Substitutions in a nanobody against a START-like domain-containing protein

The surface that this nanobody covers on its target, a START-like domain-containing protein from Flavobacteriaceae, spans strands, loops and a helical stretch. It is rich in acidic side chains, with tryptophan and leucine providing nonpolar patches. All structures and binding effects described here come from computation, not from measurement.

Target sequence: MYILSKIIFHTTNQMNEKIKYELEFPIHASPSLLYQYISTPSGLSEWYADNVNSRGELFKFIWDGAEEQAKLLTKKSGERIKFRWIDDEDEPYYFEIRIQVDEITKDVSIMITDFAEEDEVEESKMLWENQISDLKQVLGSA

Starting nanobody: QVQLVESGGGLVQPGRSLRLSCAASGYTVSLYPMAWYRQAPGKQRELVASITRRGSTNYADSVKGRFTISRDNGKNTVYLQMNSLKPEDTAVYYCNVGPLPYWGQGTQVTVSS

In silico complex, binder last:
């Protein structure tokens, strides 16, 4: 009885599971320039957040003076960077920004992998679209 | 259509409290950083308080310890609890969705004897 009741309580507390989704955004820029914008505090500050700071593998993303912290999980120079929000430390969730070059056309894309609750996935995709639009403007202006 | 409607303003005596509400439609408040700004006559709009997607907060020095920003995801609403109000808090208060260019119409707060 205790074990069953503990399982039921744990399942109830975990009802808001997040699902994985992926986005592709064609973008007109060199992969090396894109990598600087997706992988450095100064680059991310141009489009993703109002300001970004890092010390070691700890990144601080700031919006309107309030900060969220993420841990850098992995990066591959010139290709990708992956983070986990500190609040998700015991969970399998992350977000990843990856540069993809089509082998045939040589077209460049930004690939996003992220997690959201099922009923929030579509709005989360629209938020990424807005942020990538800001990135495209920064790159087009440069 | 994204809409933000501020409410809860009014005329109050110094030392009293008010709670402002920012009701959102057309978007989910838990997905965005949200902020309260205020603008007094003849002054620029200034940040008062902000809250991130994950609940981290920031406050202007002039309101720290007196004001509290919070969010109720079930009501899709962001609040500003304003305690120990001072005449200097007199302003129109606006809520804002951080990365998006959406502003409400504002709610007037007047702190006066």
């Amino acid at each position: 009885m205790y074990i069953l009741s503990k399982i039921i309580f744990h399942t109830t507390n975990q009802m808001n599971e997040k699902i994985k989704y992926e986005l592709e955004f064609p973008i007109h820029a060199s992969p090396s320039l894109l990598y600087q914008y997706i992988s450095t505090p100064s680059g991310l500050s141009e489009w993703y957040a109002d300001n970004v700071n890092s010390r070691g593998e700890l990144f601080k993303f700031i919006w309107d003076g309030a900060e969220e912290q993420a841990k850098l999980l992995t990066k591959k120079s010139g290709e990708r960077i992956k983070f986990r929000w500190i609040d998700d430390e015991d969970e399998p969730y992350y977000f990843e920004i990856r540069i993809q070059v089509d082998e045939i056309t040589k077209d460049v894309s930004i690939m996003i992998t992220d997690f959201a609750e099922e009923d929030e996935v579509e709005e989360s995709k629209m938020l990424w679209e807005n942020q990538i639009s800001d990135l495209k403007q920064v790159l087009g202006s440069a | 259509q994204v809409q933000l409607v501020e409410s809860g303003g009014g005329l109050v005596q110094p030392g009293r409290s008010l709670r402002l509400s920012c009701a959102a439609s057309g978007y989910t408040v838990s997905l965005y950083p949200m902020a309260w700004y205020r603008q007094a006559p003849g002054k620029q709009r200034e940040l008062v308080a902000s809250i991130t997607r994950r609940g981290s907060t920031n406050y202007a020095d002039s309101v720290k310890g007196r004001f509290t920003i919070s969010r109720d995801n079930g009501k899709n609403t962001v609040y500003l609890q304003m305690n120990s109000l001072k005449p200097e808090d007199t302003a129109v208060y606006y809520c804002n969705v951080g990365p998006l260019p959406y502003w409400g119409q504002g709610t007037q707060v007047t702190v006066s004897s």

Numbering runs sequentially along each chain, not by an antibody scheme. At the outset, the binder's first recognition loop, CDR1, meets target Glu120, Glu123, Leu127 and Trp63. CDR2 lies around target Glu68, and CDR3 reaches target Asn130. This design is the first running best.

1. On this prediction, S30M+T52Y would make binding much weaker. Binder Ser30 and Thr52 originally hydrogen-bond to target Glu120 and Glu68, respectively. Methionine has no hydroxyl, and tyrosine may be too large for the space beside target Ala66. The variant cannot be placed reliably on the target, however, so its contacts are unknown.

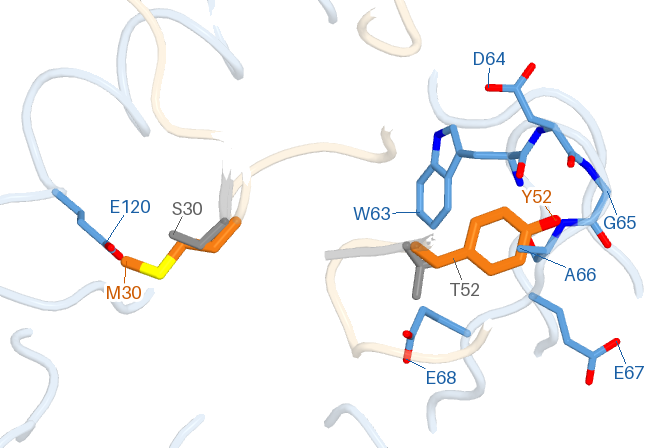
S30M+T52Y is overlaid on the earlier pose, with old side chains gray, new ones orange and target residues, including Ala66, Glu68 and Glu120, blue. Throughout, dashed lines are the polar contacts of just the one model drawn; a bond that most other predictions lack is treated as absent in the text.

2. The computed verdict on L31V+N58T is greatly reduced binding. Binder Leu31 rests against target Glu120 and Glu123, and binder Asn58 against target Gly65 and Ala66. Both replacements are shorter and branch nearer the backbone, but with no dependable model of the complex, the loss cannot be traced to either.

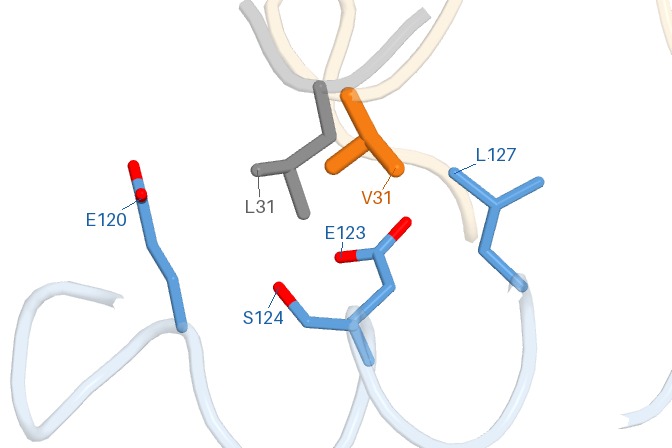
L31V is overlaid on the earlier pose beside target Glu120, Glu123, Ser124 and Leu127.

3. L31Y+R54W is predicted to weaken binding sharply. Binder Arg54 lies against target Glu68 and Trp85 and forms a salt bridge with target Asp88. The variant brings large rings to this site and to the helix contact at binder position 31. Crowding is plausible, though no reliable bound arrangement emerges to confirm it.

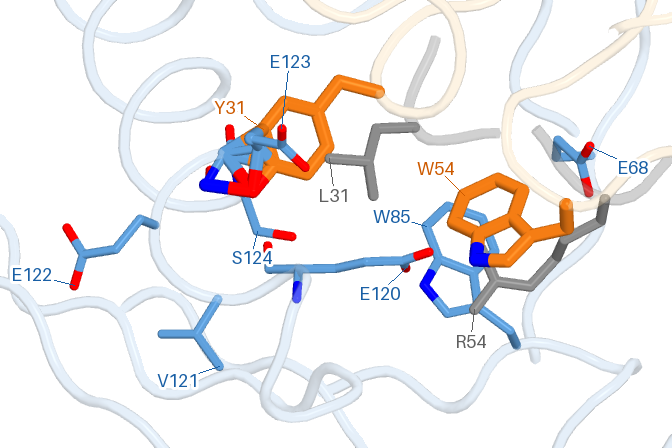
L31Y+R54W is shown with target Glu68, Trp85 and Glu120 through Ser124.

4. Modeling suggests that S30Y+R53Y, versus the running best, greatly loosens binding. Tyrosines replace binder Ser30, the hydrogen-bond partner of target Glu120, and binder Arg53, which only grazes target Leu127. The variant's placement is uncertain, and these modest original contacts do not explain so large a loss.

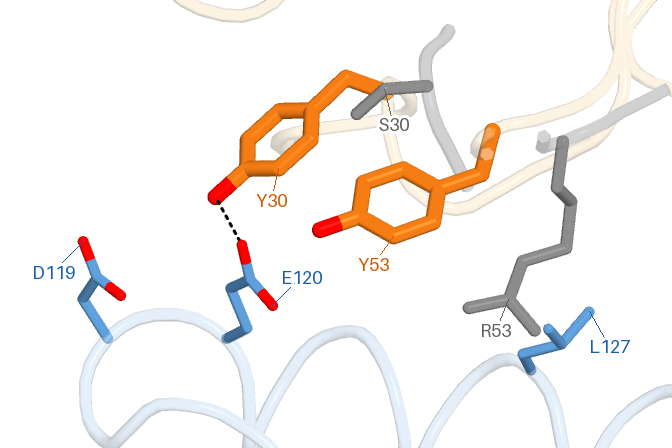
S30Y+R53Y is shown with target Asp119, Glu120 and Leu127.

5. In the T52E+R54L variant, predicted binding is much weaker than in the running best. Binder Thr52 and Arg54 both contact target Glu68, and the substitutions add a negative charge there while removing a positive one. Repulsion is a reasonable inference, although the new contacts cannot be established.

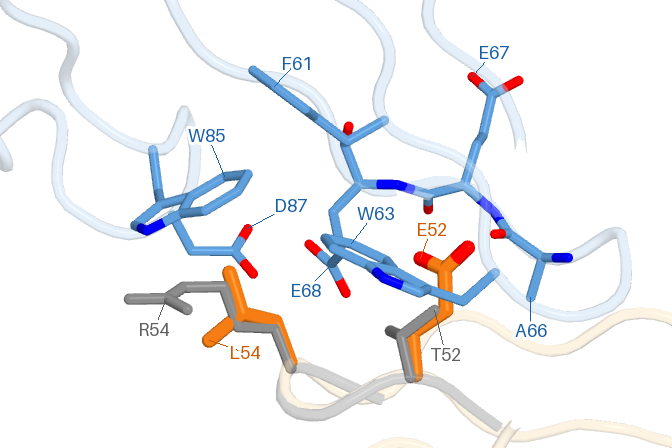
T52E+R54L is overlaid on the earlier pose near target Ala66, Glu68, Trp85 and Asp87.

6. After Y32I+R54S, the expected affinity is about the same. Binder Ile32 still touches target Leu127 but lacks the tyrosine's hydrogen bond to target Glu123. Binder Ser54 gives up the salt bridge to target Asp88 and hydrogen-bonds to target Glu68. Gains elsewhere may compensate: binder Tyr27 meets target Glu123 and Met126, and binder Arg53 pairs with target Glu68. The starting design stays the running best.

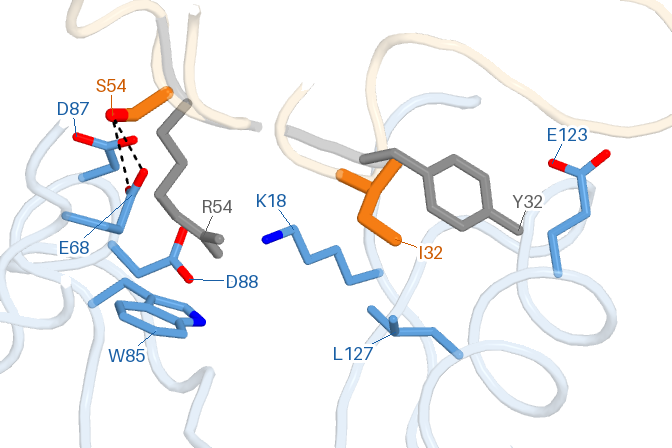
Y32I+R54S is shown with target Glu68, Trp85, Asp88, Glu123 and Leu127.

7. On this prediction, T28K+S30F would make binding little different. Binder Lys28 trades the threonine's hydrogen bonds to target Glu123 for a salt bridge and hydrogen bond with target Asp119. Binder Phe30 leans on target Glu120 instead of hydrogen-bonding to it, and binder Tyr32 loses hold of target Glu123. Gains and losses appear to cancel, and neither substitution is kept.

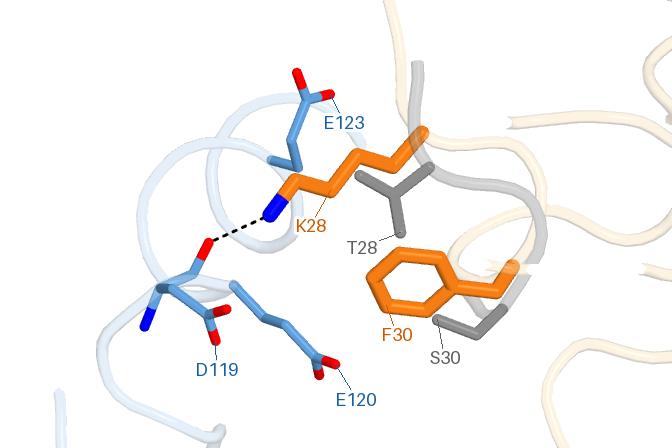
T28K+S30F is shown with target Asp119, Glu120 and Glu123.

8. The computed verdict on P33K is greatly reduced binding. Binder Pro33 sits against the ring of target Trp63. Lysine gives no trustworthy complex, perhaps because its charged tip would have to shed water beside this nonpolar patch.

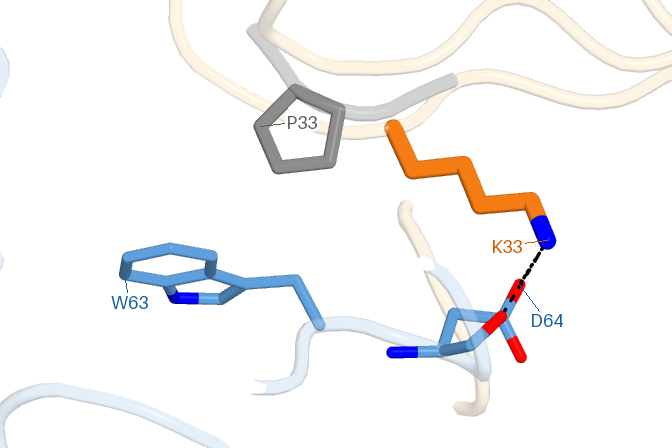
P33K is shown with target Trp63 and Asp64.

9. P33L is predicted to strengthen binding greatly. Binder Leu33 keeps the contact with target Trp63 and also reaches target Ala66 and Glu67, suggesting that a longer nonpolar side chain fills space that proline leaves open. The nanobody also shifts. Its Tyr37 now hydrogen-bonds to the backbone of target Trp63 and Asp64 instead of the aspartate side chain, while its Ala35 and Leu47 leave that aspartate. This variant becomes the running best.

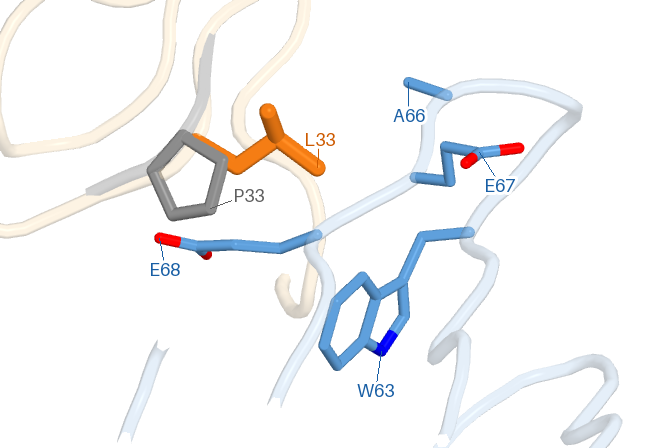
P33L is shown with target Trp63, Ala66, Glu67 and Glu68, with the old binder overlaid on the new pose.

10. The modeled complex suggests that N58R+G98A, versus the running best, tightens binding. Binder Asn58 has no persistent partner in the shifted pose, whereas Arg58 reaches target Glu67 and forms a salt bridge. Binder Ala98 adds a methyl group and settles against target Trp63, which glycine hardly reaches. Binder Arg54 also gains a salt bridge to target Glu91. Either substitution could supply the benefit, and both are carried forward.

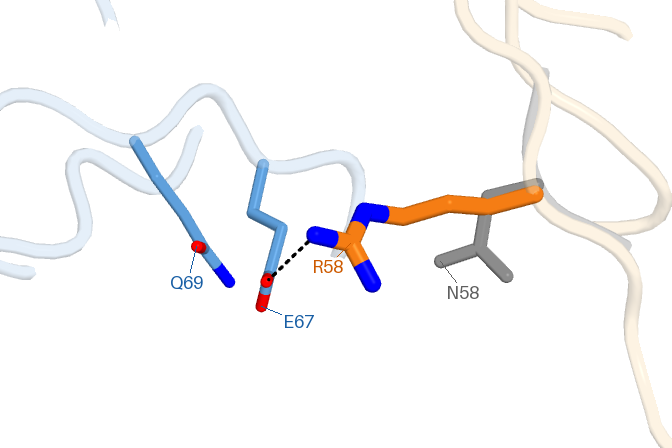
N58R is shown with target Glu67 and Gln69.

11. In the L33W variant, predicted binding is much weaker than in the running best. Binder Leu33 fits among target Trp63, Ala66 and Glu67, but tryptophan yields no reliable placement. Its double ring probably exceeds the available room, so size appears to matter here as well as nonpolar character. Leucine stays.

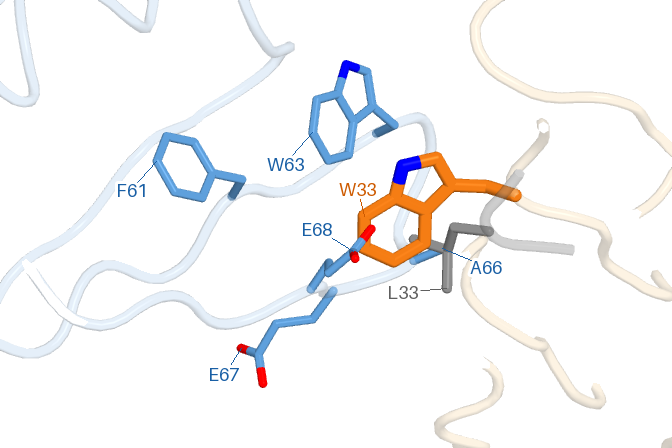
L33W is shown with target Phe61, Trp63, Ala66, Glu67 and Glu68.

12. After P99Q, the expected affinity is essentially the same. Binder Pro99 touches target Trp63 and Leu127, while glutamine retains only the tryptophan contact. The leucine contact seems dispensable from this position, but the substitution offers no clear gain and the running best stands.

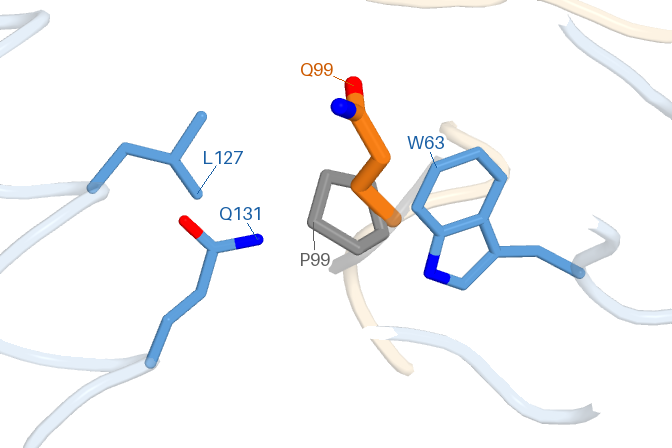
P99Q is shown with target Trp63, Leu127 and Gln131.

13. On this prediction, R54K would make binding about the same. Like arginine, binder Lys54 lies against target Asp87 and forms salt bridges with target Asp88 and Glu91, so either positive side chain seems to serve. A close approach to the like-charged target Lys18 disappears and binder Pro99 meets target Gln131, without evident benefit. Arginine is retained.

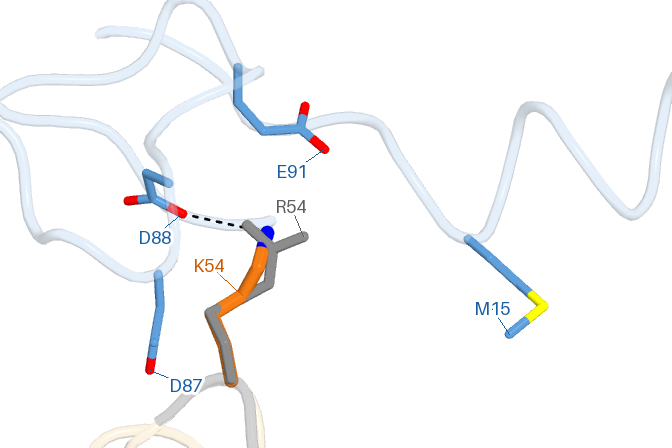
R54K is shown with target Met15, Asp87, Asp88 and Glu91.

14. The computed verdict on L31I+R53I is greatly reduced binding. Binder Ile31 preserves the contacts with target Glu120 and Glu123. In the running best, binder Arg53 forms a salt bridge with target Glu68 and lies against target Trp85, and isoleucine loses both interactions. That loss is the likelier cause, although the paired substitutions do not isolate it. Neither is kept.

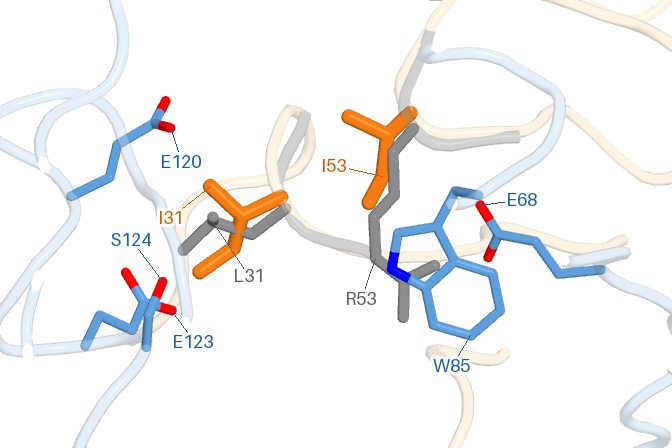
L31I+R53I is shown with target Glu68, Trp85, Glu120 and Glu123.

15. P99I is predicted to leave binding roughly unchanged. Binder Ile99 keeps the proline's contacts with target Trp63 and Leu127 and adds target Gln131, but binder Ala98 loses touch with the tryptophan. The larger side chain may simply redistribute packing within CDR3, and it is not adopted.

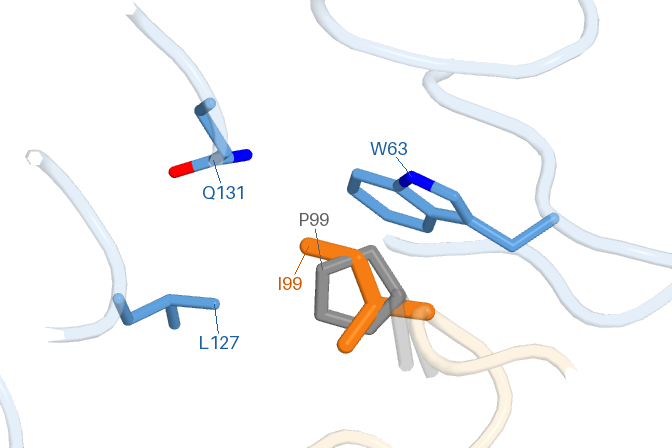
P99I is shown with target Trp63, Leu127 and Gln131.

16. The modeled complex suggests that L31V+P99Q, versus the running best, tightens binding. Binder Val31 still rests against target Glu120 and Glu123. Binder Gln99 touches target Trp63, binder Leu100 takes over the contact with target Leu127, and binder Ala98 leaves the tryptophan. Because P99Q alone is neutral, the gain points to valine, by itself or together with glutamine, though the contacts do not show why. Both are kept. L31V also appears in the unfavorable variant 2, a reminder that a poor pair need not condemn each member.

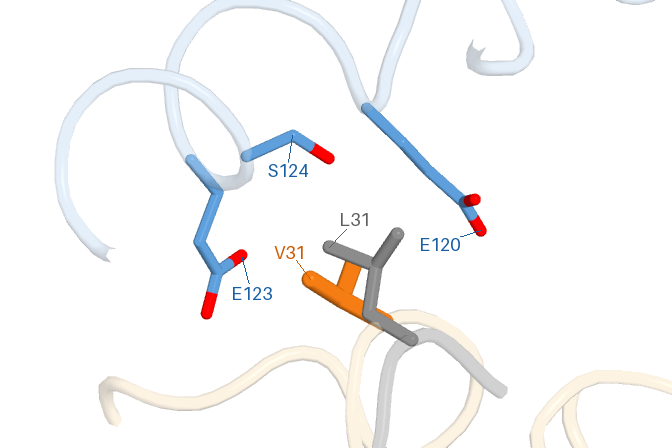
L31V is shown with target Glu120, Glu123 and Ser124.

The best design overall is variant 16, which carries L31V+P33L+N58R+G98A+P99Q. Its interface is modeled with confidence, and it is predicted to bind far better than the starting nanobody.

Final nanobody: QVQLVESGGGLVQPGRSLRLSCAASGYTVSVYLMAWYRQAPGKQRELVASITRRGSTRYADSVKGRFTISRDNGKNTVYLQMNSLKPEDTAVYYCNVAQLPYWGQGTQVTVSS

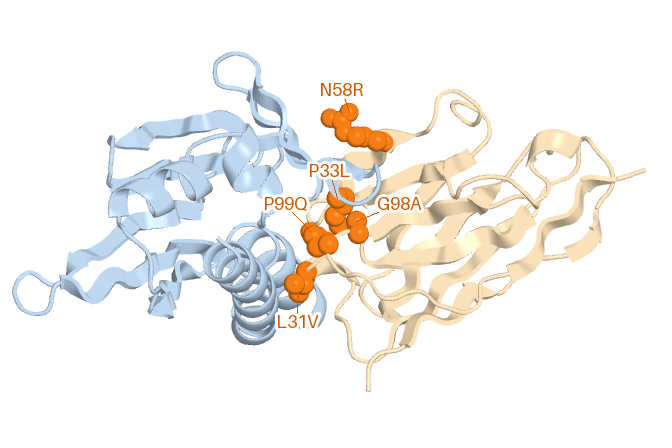
The whole final complex shows the target in pale blue, the binder in pale orange and the side chains that differ from the start as orange spheres.

Against this target, the predictions favor a nonpolar contact at target Trp63, flanked by positive charges that meet its acidic residues. The clearest preference is at binder position 33, where leucine far outperforms proline, lysine and tryptophan. In CDR2, the favored design pairs binder Arg53 with target Glu68 and binder Arg58 with target Glu67, although neither is tested alone. Either arginine or lysine suits binder position 54, near target Asp88.

Along the target helix, the predictions favor compact valine at binder position 31, in company with Gln99. Binder Thr28, Ser30 and Tyr32 offer hydroxyl groups to target Glu120 and Glu123, though other contacts can apparently replace these bonds. Binder Tyr37 holds the target backbone, and binder position 99 accepts proline, glutamine or isoleucine. The changes to avoid are lysine or a bulky ring at binder position 33 and, on the less certain evidence of paired substitutions, losing binder Arg53, placing tyrosine or glutamate at binder position 52, or putting large rings at binder positions 31 and 54 together.